User: The target is a leucine-rich repeat protein from Perkinsela sp. CCAP 1560/4, possibly just one domain of it.

Target sequence: MVVDGLPATMKDLRLSNNQFIGEISLESLPERLQYLDIANNQLSGAICLTSLPPALIQLFLEGNHFEGSLDLTQLPTTLQSIQLCDNIFSGTIDLGHLPPTVSHLSASNNNLSGTLRVPPSVQFTREGNTKLTLEFMPEKELF

Starting minibinder, 85 residues: MSGIRLERIESNENYVVYKAVPPDLEEELKSITNMKDVIAFITELLKLIDDEDDEDDEIEVSIEDLDGTPPFVKITKYYDDEDDN

Folding the sequences together gives this model.
């Protein structure tokens, strides 16, 4: 499979804190990639999260101009940390299908909306999404 | 592009670390603004590694702005655990 010229054995790609522009296709990344950090650039366009490399552990996309909706229902079972903050992602998100390995998910300073429930095992941040609210489980009286 | 080479800055039985060495590295990166061109640039740098006979070697690549210096390009290649040599 052609993966934009990157070697199939690439494990770690770190391009953060540059001035790179344009779009990136995450489904074209090497199958064995474990760490992707493209934070703090000027990247744009939509991001597809339903065909990520199956060995991915960390995904850092923060501090760009990414837009569009997020589908978090098909994340790889190896994923531990997702950084999406400081973009222009919009729409609603569903955290009900996160793999049990996910412990950190940052979504602050986007345009997310709707009501969502956060699993107790996840450190989730969402400040700066003015139309986003959290749903809590109704408590029942014991007596 | 011309004159760019990889300098080994760390090496042992398990891995080798290369650093891309000037004189033209800063000008190469200044001409690269689109992610597609960044990926092509990385691919060209990896061709400078002359031991492609071990296809199981894992690769790490880092390009970062460094304090007061041109962007730093670092490549780490991990040797295969099942060495037949």
């Amino acid at each position: 499979m052609v993966v934009d010229g990157l070697p199939a054995t690439m494990k770690d790609l770190r391009l953060s804190n540059n001035q790179f522009i344009g779009e990136i296709s995450l489904e074209s990344l090497p199958e064995r990639l474990q760490y992707l950090d493209i934070a703090n650039n000027q990247l744009s366009g939509a991001i597809c999260l339903t065909s990520l490399p199956p060995a991915l552990i960390q995904l850092f996309l923060e501090g760009n101009h990414f837009e569009g909706s997020l589908d978090l229902t098909q994340l790889p079972t190896t994923l531990q940390s997702i950084q999406l903050c400081d973009n222009i992602f919009s729409g609603t998100i569903d955290l009900g299908h996160l793999p049990p390995t996910v412990s950190h998910l940052s979504a602050s300073n986007n345009n997310l909306s709707g009501t969502l429930r956060v699993p107790p095992s996840v450190q989730f941040t969402r400040e700066g999404n003015t139309k986003l609210t959290l749903e809590f489980m109704p408590e029942k009286e014991l007596f | 592009m011309s004159g760019i080479r990889l300098e080994r800055i760390e090496s042992n039985e398990n891995y080798v670390v290369y650093k891309a060495v000037p004189p033209d590295l800063e000008e190469e990166l200044k001409s690269i603004t689109n992610m597609k061109d960044v990926i092509a640039f990385i691919t060209e740098l990896l061709k400078l590694i002359d031991d492609e006979d071990d296809e199981d070697d894992e690769i790490e690549v880092s390009i970062e702005d460094l304090d007061g210096t041109p962007p730093f390009v670092k490549i780490t290649k991990y040797y295969d655990d099942e060495d037949d040599n």

How does this design sit on the target?

Reply: The binder's third strand pairs with the target's backbone from Thr9 to Arg14. Its second helix covers target Leu6, Pro7, Leu15 and Phe20, and the preceding loop meets target Ile21. All structures and binding outcomes here are computed, and none has been measured.

User: Binder Thr43, in the second helix, rests against target Gly5. Assume T43M is introduced. Is binding predicted to drop?

Reply: No, it's predicted to stay level. Methionine also rests against Gly5, apparently gaining little from its length. The starting design remains the baseline.

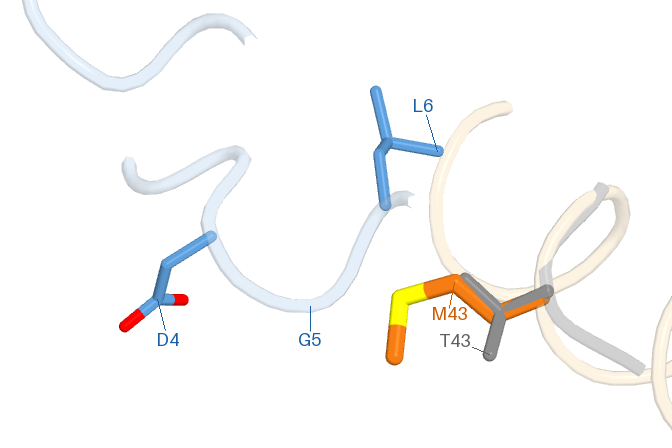
T43M near target Asp4, Gly5 and Leu6, with the old side chain gray, the new one orange and target residues blue. Each close-up shows one of several predicted models, with close polar atoms joined by dashes; the description keeps to bonds found in a majority of the models.

User: Binder Ile32 grazes target Phe20, Ile39 lies against target Asp4 and Leu6, and Glu64 skims target Ser16 and Asn18. Briefly: I32L/I39T/E64D and binding?

Reply: Predicted to improve, so this becomes the baseline. Leu32 still only grazes Phe20, while Thr39 sits on Gly5 and Leu6. The shorter Asp64 hydrogen-bonds to target Asn17, which also gains a backbone bond from binder Leu66, though binder Met35 loses one to target Ile21. Anchoring Asn17 may help, but no single replacement can be credited.

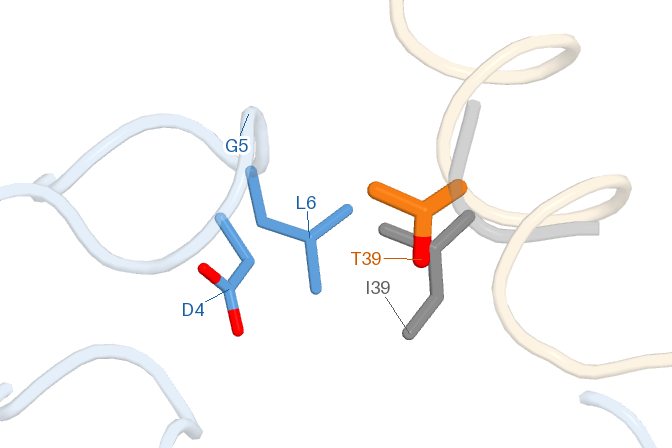
I39T beside target Asp4, Gly5 and Leu6.

User: Binder Ile42 and Leu46 cover target Leu6 and Pro7 respectively, and Asp64 bonds to target Asn17. What's your verdict on I42L/L46I/D64G: help, hindrance or neither?

Reply: A predicted hindrance. Both helix positions keep their partners, but Gly64 merely brushes target Asn18, and the hydrogen bonds from binder positions 64 and 66 to Asn17 disappear. Flexible glycine may loosen the strand's end, although the helix replacements could contribute.

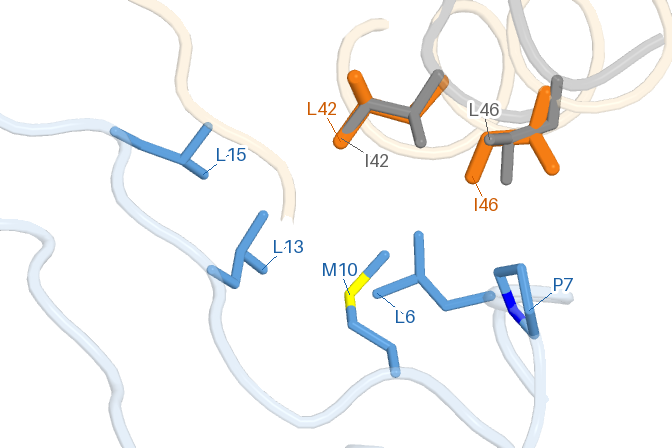
I42L/L46I with target Leu6, Pro7, Met10, Leu13 and Leu15.

User: Binder Asp56, in a loop, has only glancing contact with target Thr9 and Arg32. How would binding shift with D56F?

Reply: It is predicted to weaken. Phe56 lies against target Pro7 and its backbone bonds to Thr9, but the binder shifts, and its Glu58 loses a salt bridge to target Lys11. Accommodating the ring probably costs more than the new contacts return.

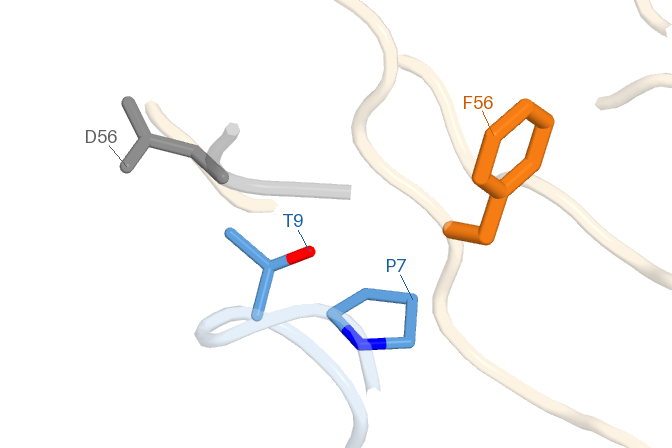
D56F near target Pro7 and Thr9, with the old binder overlaid on the new pose.

User: Binder Asn34 hardly meets target Ile21, and Glu60 lies against the similarly charged target Asp12. Is N34L/E60P worth pursuing?

Reply: No, predicted binding is far worse. Leu34 finds no stable partner, and Pro60 just grazes target Thr9. The binder moves, pulling its Met35 off target Leu15 and Ile24, and its Glu58 off target Lys11. Proline likely distorts the pairing strand, though its effect isn't isolated.

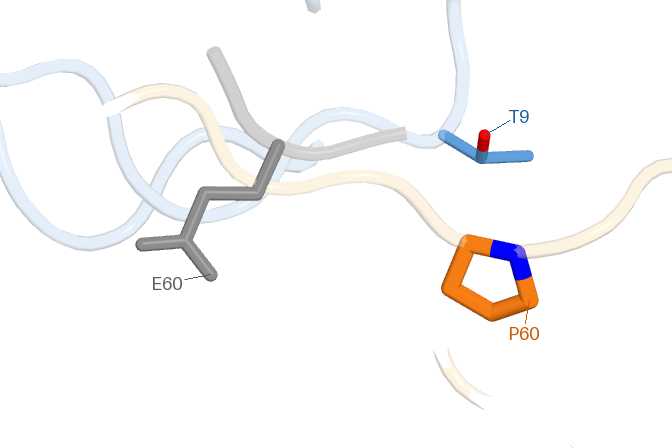
E60P near target Thr9, with the old binder overlaid on the new pose.

User: Binder Thr33 shares a backbone hydrogen bond with target Ile21, and Ser62 scarcely reaches target Arg14. Suppose T33K/S62I is introduced. Is binding predicted to drop?

Reply: No, it's predicted to rise, making this the baseline. Lys33 keeps the bond and also leans on Ile21, while Ile62 settles against Arg14. Both offer more hydrocarbon surface, and isoleucine's branching suits a strand, so either could be responsible.

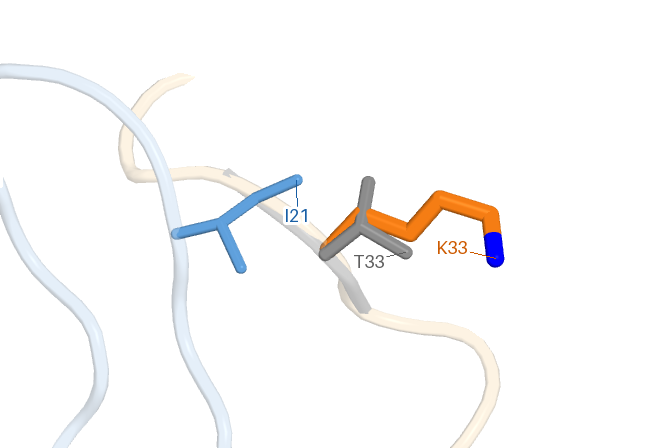
T33K beside target Ile21.

User: Binder Ile62 now rests on target Arg14. In short, I62V and binding?

Reply: No predicted effect, so isoleucine stays. Valine also branches near the backbone and still reaches Arg14, suggesting that the extra carbon is dispensable.

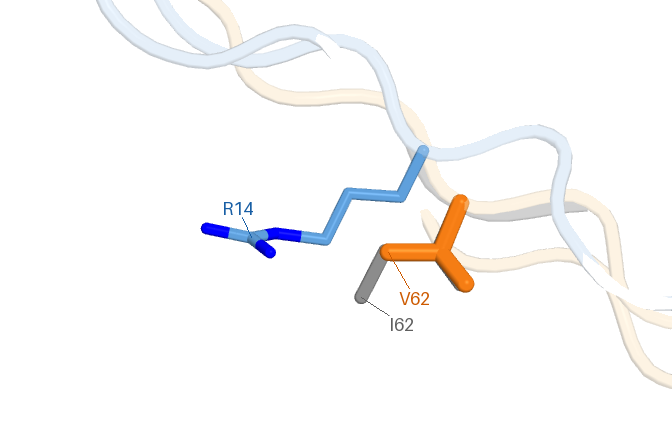
I62V beside target Arg14.

User: Binder Leu66 touches target Asn17, while Lys74 has no lasting target contact. Would L66E/K74L help, hinder or do neither?

Reply: Neither, by prediction. Glu66 touches Asn17 and bonds to its backbone, while binder Asp65 loses its own backbone bond there, so the changes may offset each other. Leu74 stays clear of the target.

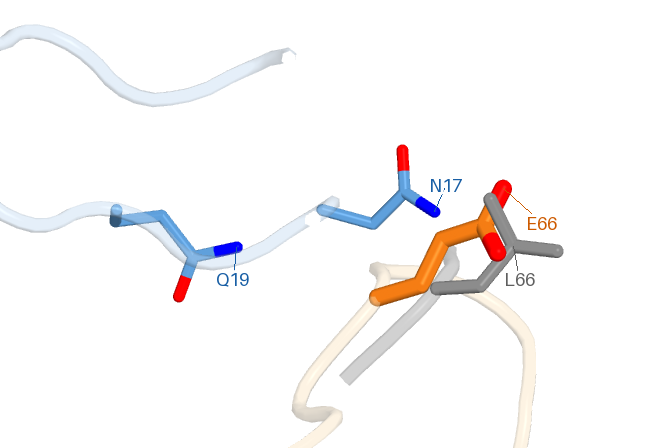
L66E near target Asn17 and Gln19.

User: Binder Val16 is off the interface. Ile59 covers target Pro7 and Met10, and pairs with the backbone of target Thr9, Lys11 and Asp12. How would binding respond to V16I/I59W?

Reply: It is not expected to shift. Ile16 remains uninvolved. Trp59 keeps Pro7 but loses Met10, and binder Lys33 stops leaning on target Ile21. All of position 59's backbone bonds survive, which may explain the tolerance.

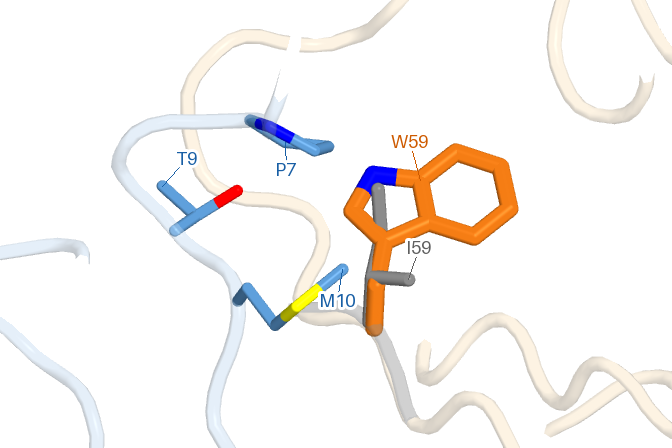
I59W with target Pro7, Thr9 and Met10.

User: Binder Leu66 meets target Asn17, and Tyr78 lies against target Lys11. Is L66E/Y78F worth pursuing?

Reply: Not for binding, which is predicted to be unchanged. Glu66 bonds to Asn17's backbone as binder Asp65 lets go, and binder Ile59 loses target Met10. Phe78 still meets Lys11, so the tyrosine hydroxyl seems unnecessary.

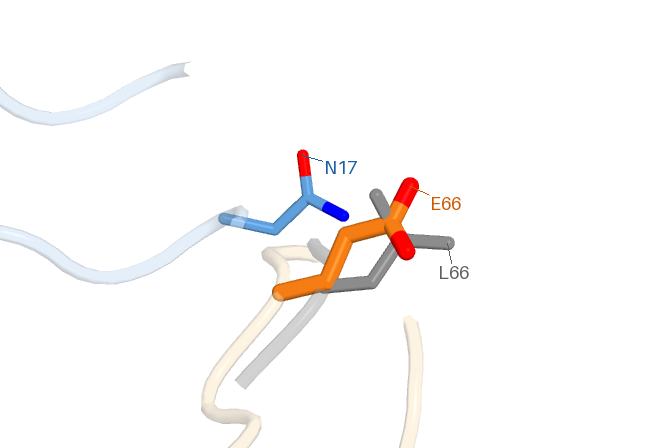
L66E beside target Asn17.

User: Assume L66E is introduced alone, where the leucine touches target Asn17. Is binding predicted to fall?

Reply: No, it's predicted to hold steady. Glu66 keeps the contact and adds a backbone bond, while binder Thr43 loses a hydrogen bond to target Gly5. Since any residue's backbone can offer such bonding, the side chain here may matter little. Leucine stays.

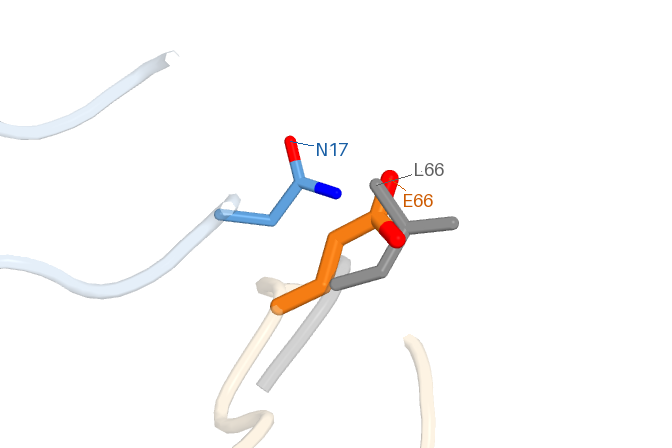
L66E alone, next to target Asn17.

User: And briefly, I59W alone, replacing the isoleucine over target Pro7 and Met10?

Reply: No effect is predicted. Tryptophan keeps both contacts and the backbone pairing. There seems to be room for a large ring, but no reward for it.

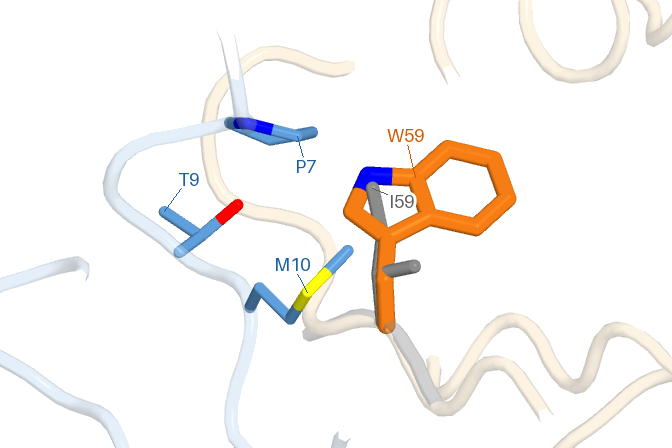
I59W alone, near target Pro7, Thr9 and Met10.

User: Binder Ile63 rests on target Leu15, and its backbone bonds to target Arg14 and Asn18. What's your verdict on I63K?

Reply: A large hindrance in the prediction. Lys63 only lies against Asn18, losing Leu15 and both bonds. Farther back, binder Asp57 and Ile59 release target Thr9, and Val61 leaves target Met10, despite a new salt bridge from binder Glu55 to target Arg32. A charge probably cannot settle on this hydrophobic patch, which unseats the strand.

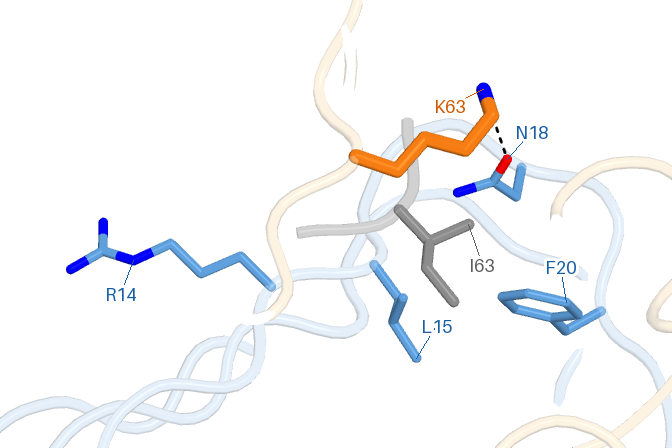
I63K with target Arg14, Leu15, Asn18 and Phe20.

User: Binder Glu60 lies against target Asp12, a like charge, and forms a salt bridge with target Arg14. How would binding shift with E60K?

Reply: It is predicted to strengthen, and this mutant becomes the baseline. Lys60 forms a salt bridge with Asp12 but now has a like charge nearby in Arg14. Each residue thus has one attraction and one repulsion; complementing Asp12, which both lie directly against, seems to matter more.

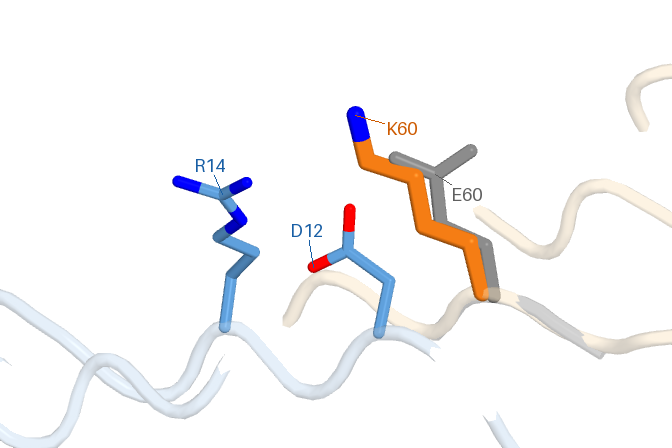
E60K with target Asp12 and Arg14.

User: Binder Leu29, in the first helix, makes no regular target contact, and Ile59 covers target Pro7 and Met10. Is L29K/I59M worth pursuing?

Reply: No, it's predicted to bind far worse. Lys29 stays off the target, and Met59 keeps the pairing and Met10 but loses Pro7. Binder Leu32 leaves target Phe20, Thr39 leaves target Gly5, and Leu66 loses its bond to target Asn17, although binder Met35 gains contacts. Lysine may disturb the binder's own packing, or losing Pro7 may matter; the two can't be separated.

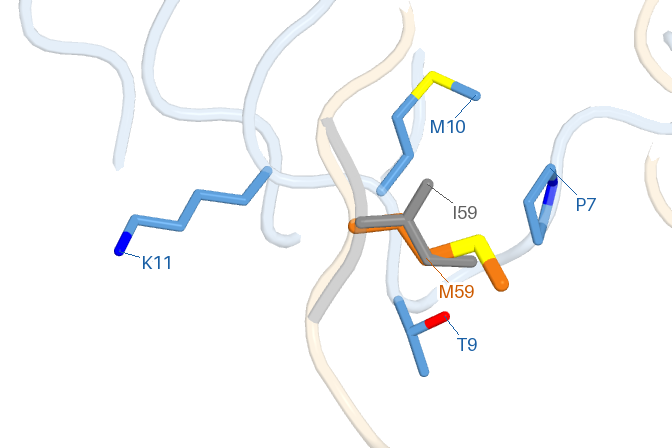
I59M with target Pro7, Thr9, Met10 and Lys11.

User: Binder Thr43 hydrogen-bonds to the backbone of target Gly5, and Ile59 sits on target Pro7 and Met10. With T43M/I59W, is binding predicted to drop?

Reply: No, it's predicted to stay level. Met43 gives up the bond but spreads across target Gly5, Leu6 and Pro7, plausibly an even trade. Trp59 preserves isoleucine's contacts.

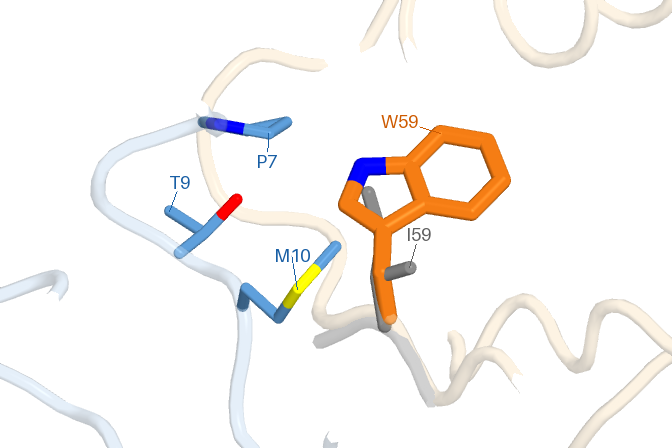
I59W near target Pro7, Thr9 and Met10.

User: Binder Glu55, in a loop, only brushes target Thr9. Briefly: E55P and binding?

Reply: No predicted effect, so the baseline stands. Pro55 brushes Thr9 just as lightly, and this peripheral loop position probably accommodates proline's rigidity.

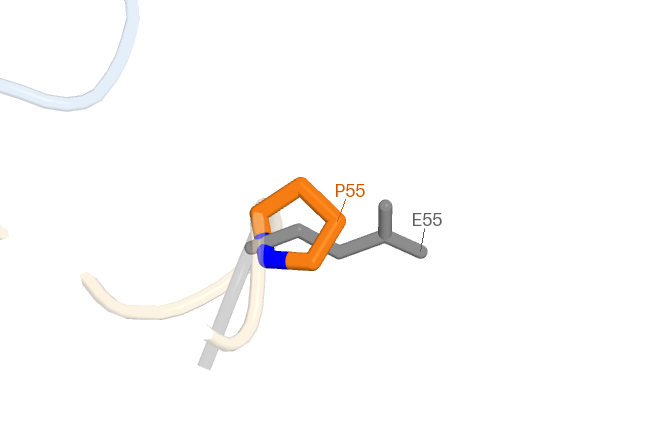
E55P, with no target residue close enough to be drawn.

User: Which design comes out best?

Reply: The one carrying I32L/T33K/I39T/E60K/S62I/E64D. Its interface is modelled with confidence, and it is predicted to bind far better than the start.

Final sequence: MSGIRLERIESNENYVVYKAVPPDLEEELKSLKNMKDVTAFITELLKLIDDEDDEDDEIKVIIDDLDGTPPFVKITKYYDDEDDN

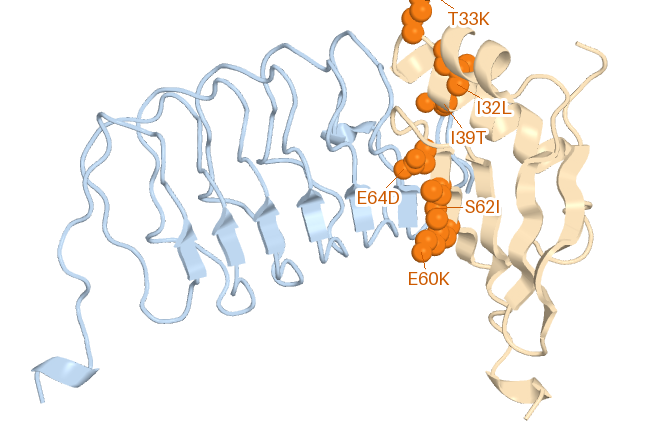
The whole final complex, with the target pale blue, the binder pale orange and side chains that differ from the start as orange spheres.

User: So what does this target want from a binder?

Reply: The predictions favor an undistorted strand whose positions 59, 61 and 63 pair with the target's backbone and lay hydrophobic side chains on its Pro7, Met10, Leu13 and Leu15. Binder position 59 accepts isoleucine or tryptophan. Between these, they favor Lys60 against target Asp12 and isoleucine or valine at 62 against target Arg14. At the strand's ends, Glu58 meets target Lys11 and Asp64 meets target Asn17.

Alongside, binder Met35, Val38, Ile42 and Leu46 provide hydrophobic cover from target Leu6 to Ile24, while Lys33 holds target Ile21. Positions 43, 55 and 66 tolerate the replacements tried.

The predictions argue against lysine at 63 and phenylalanine at 56. Proline at 60, glycine at 64, lysine at 29 and methionine at 59 are also suspect, though each appears only alongside other replacements.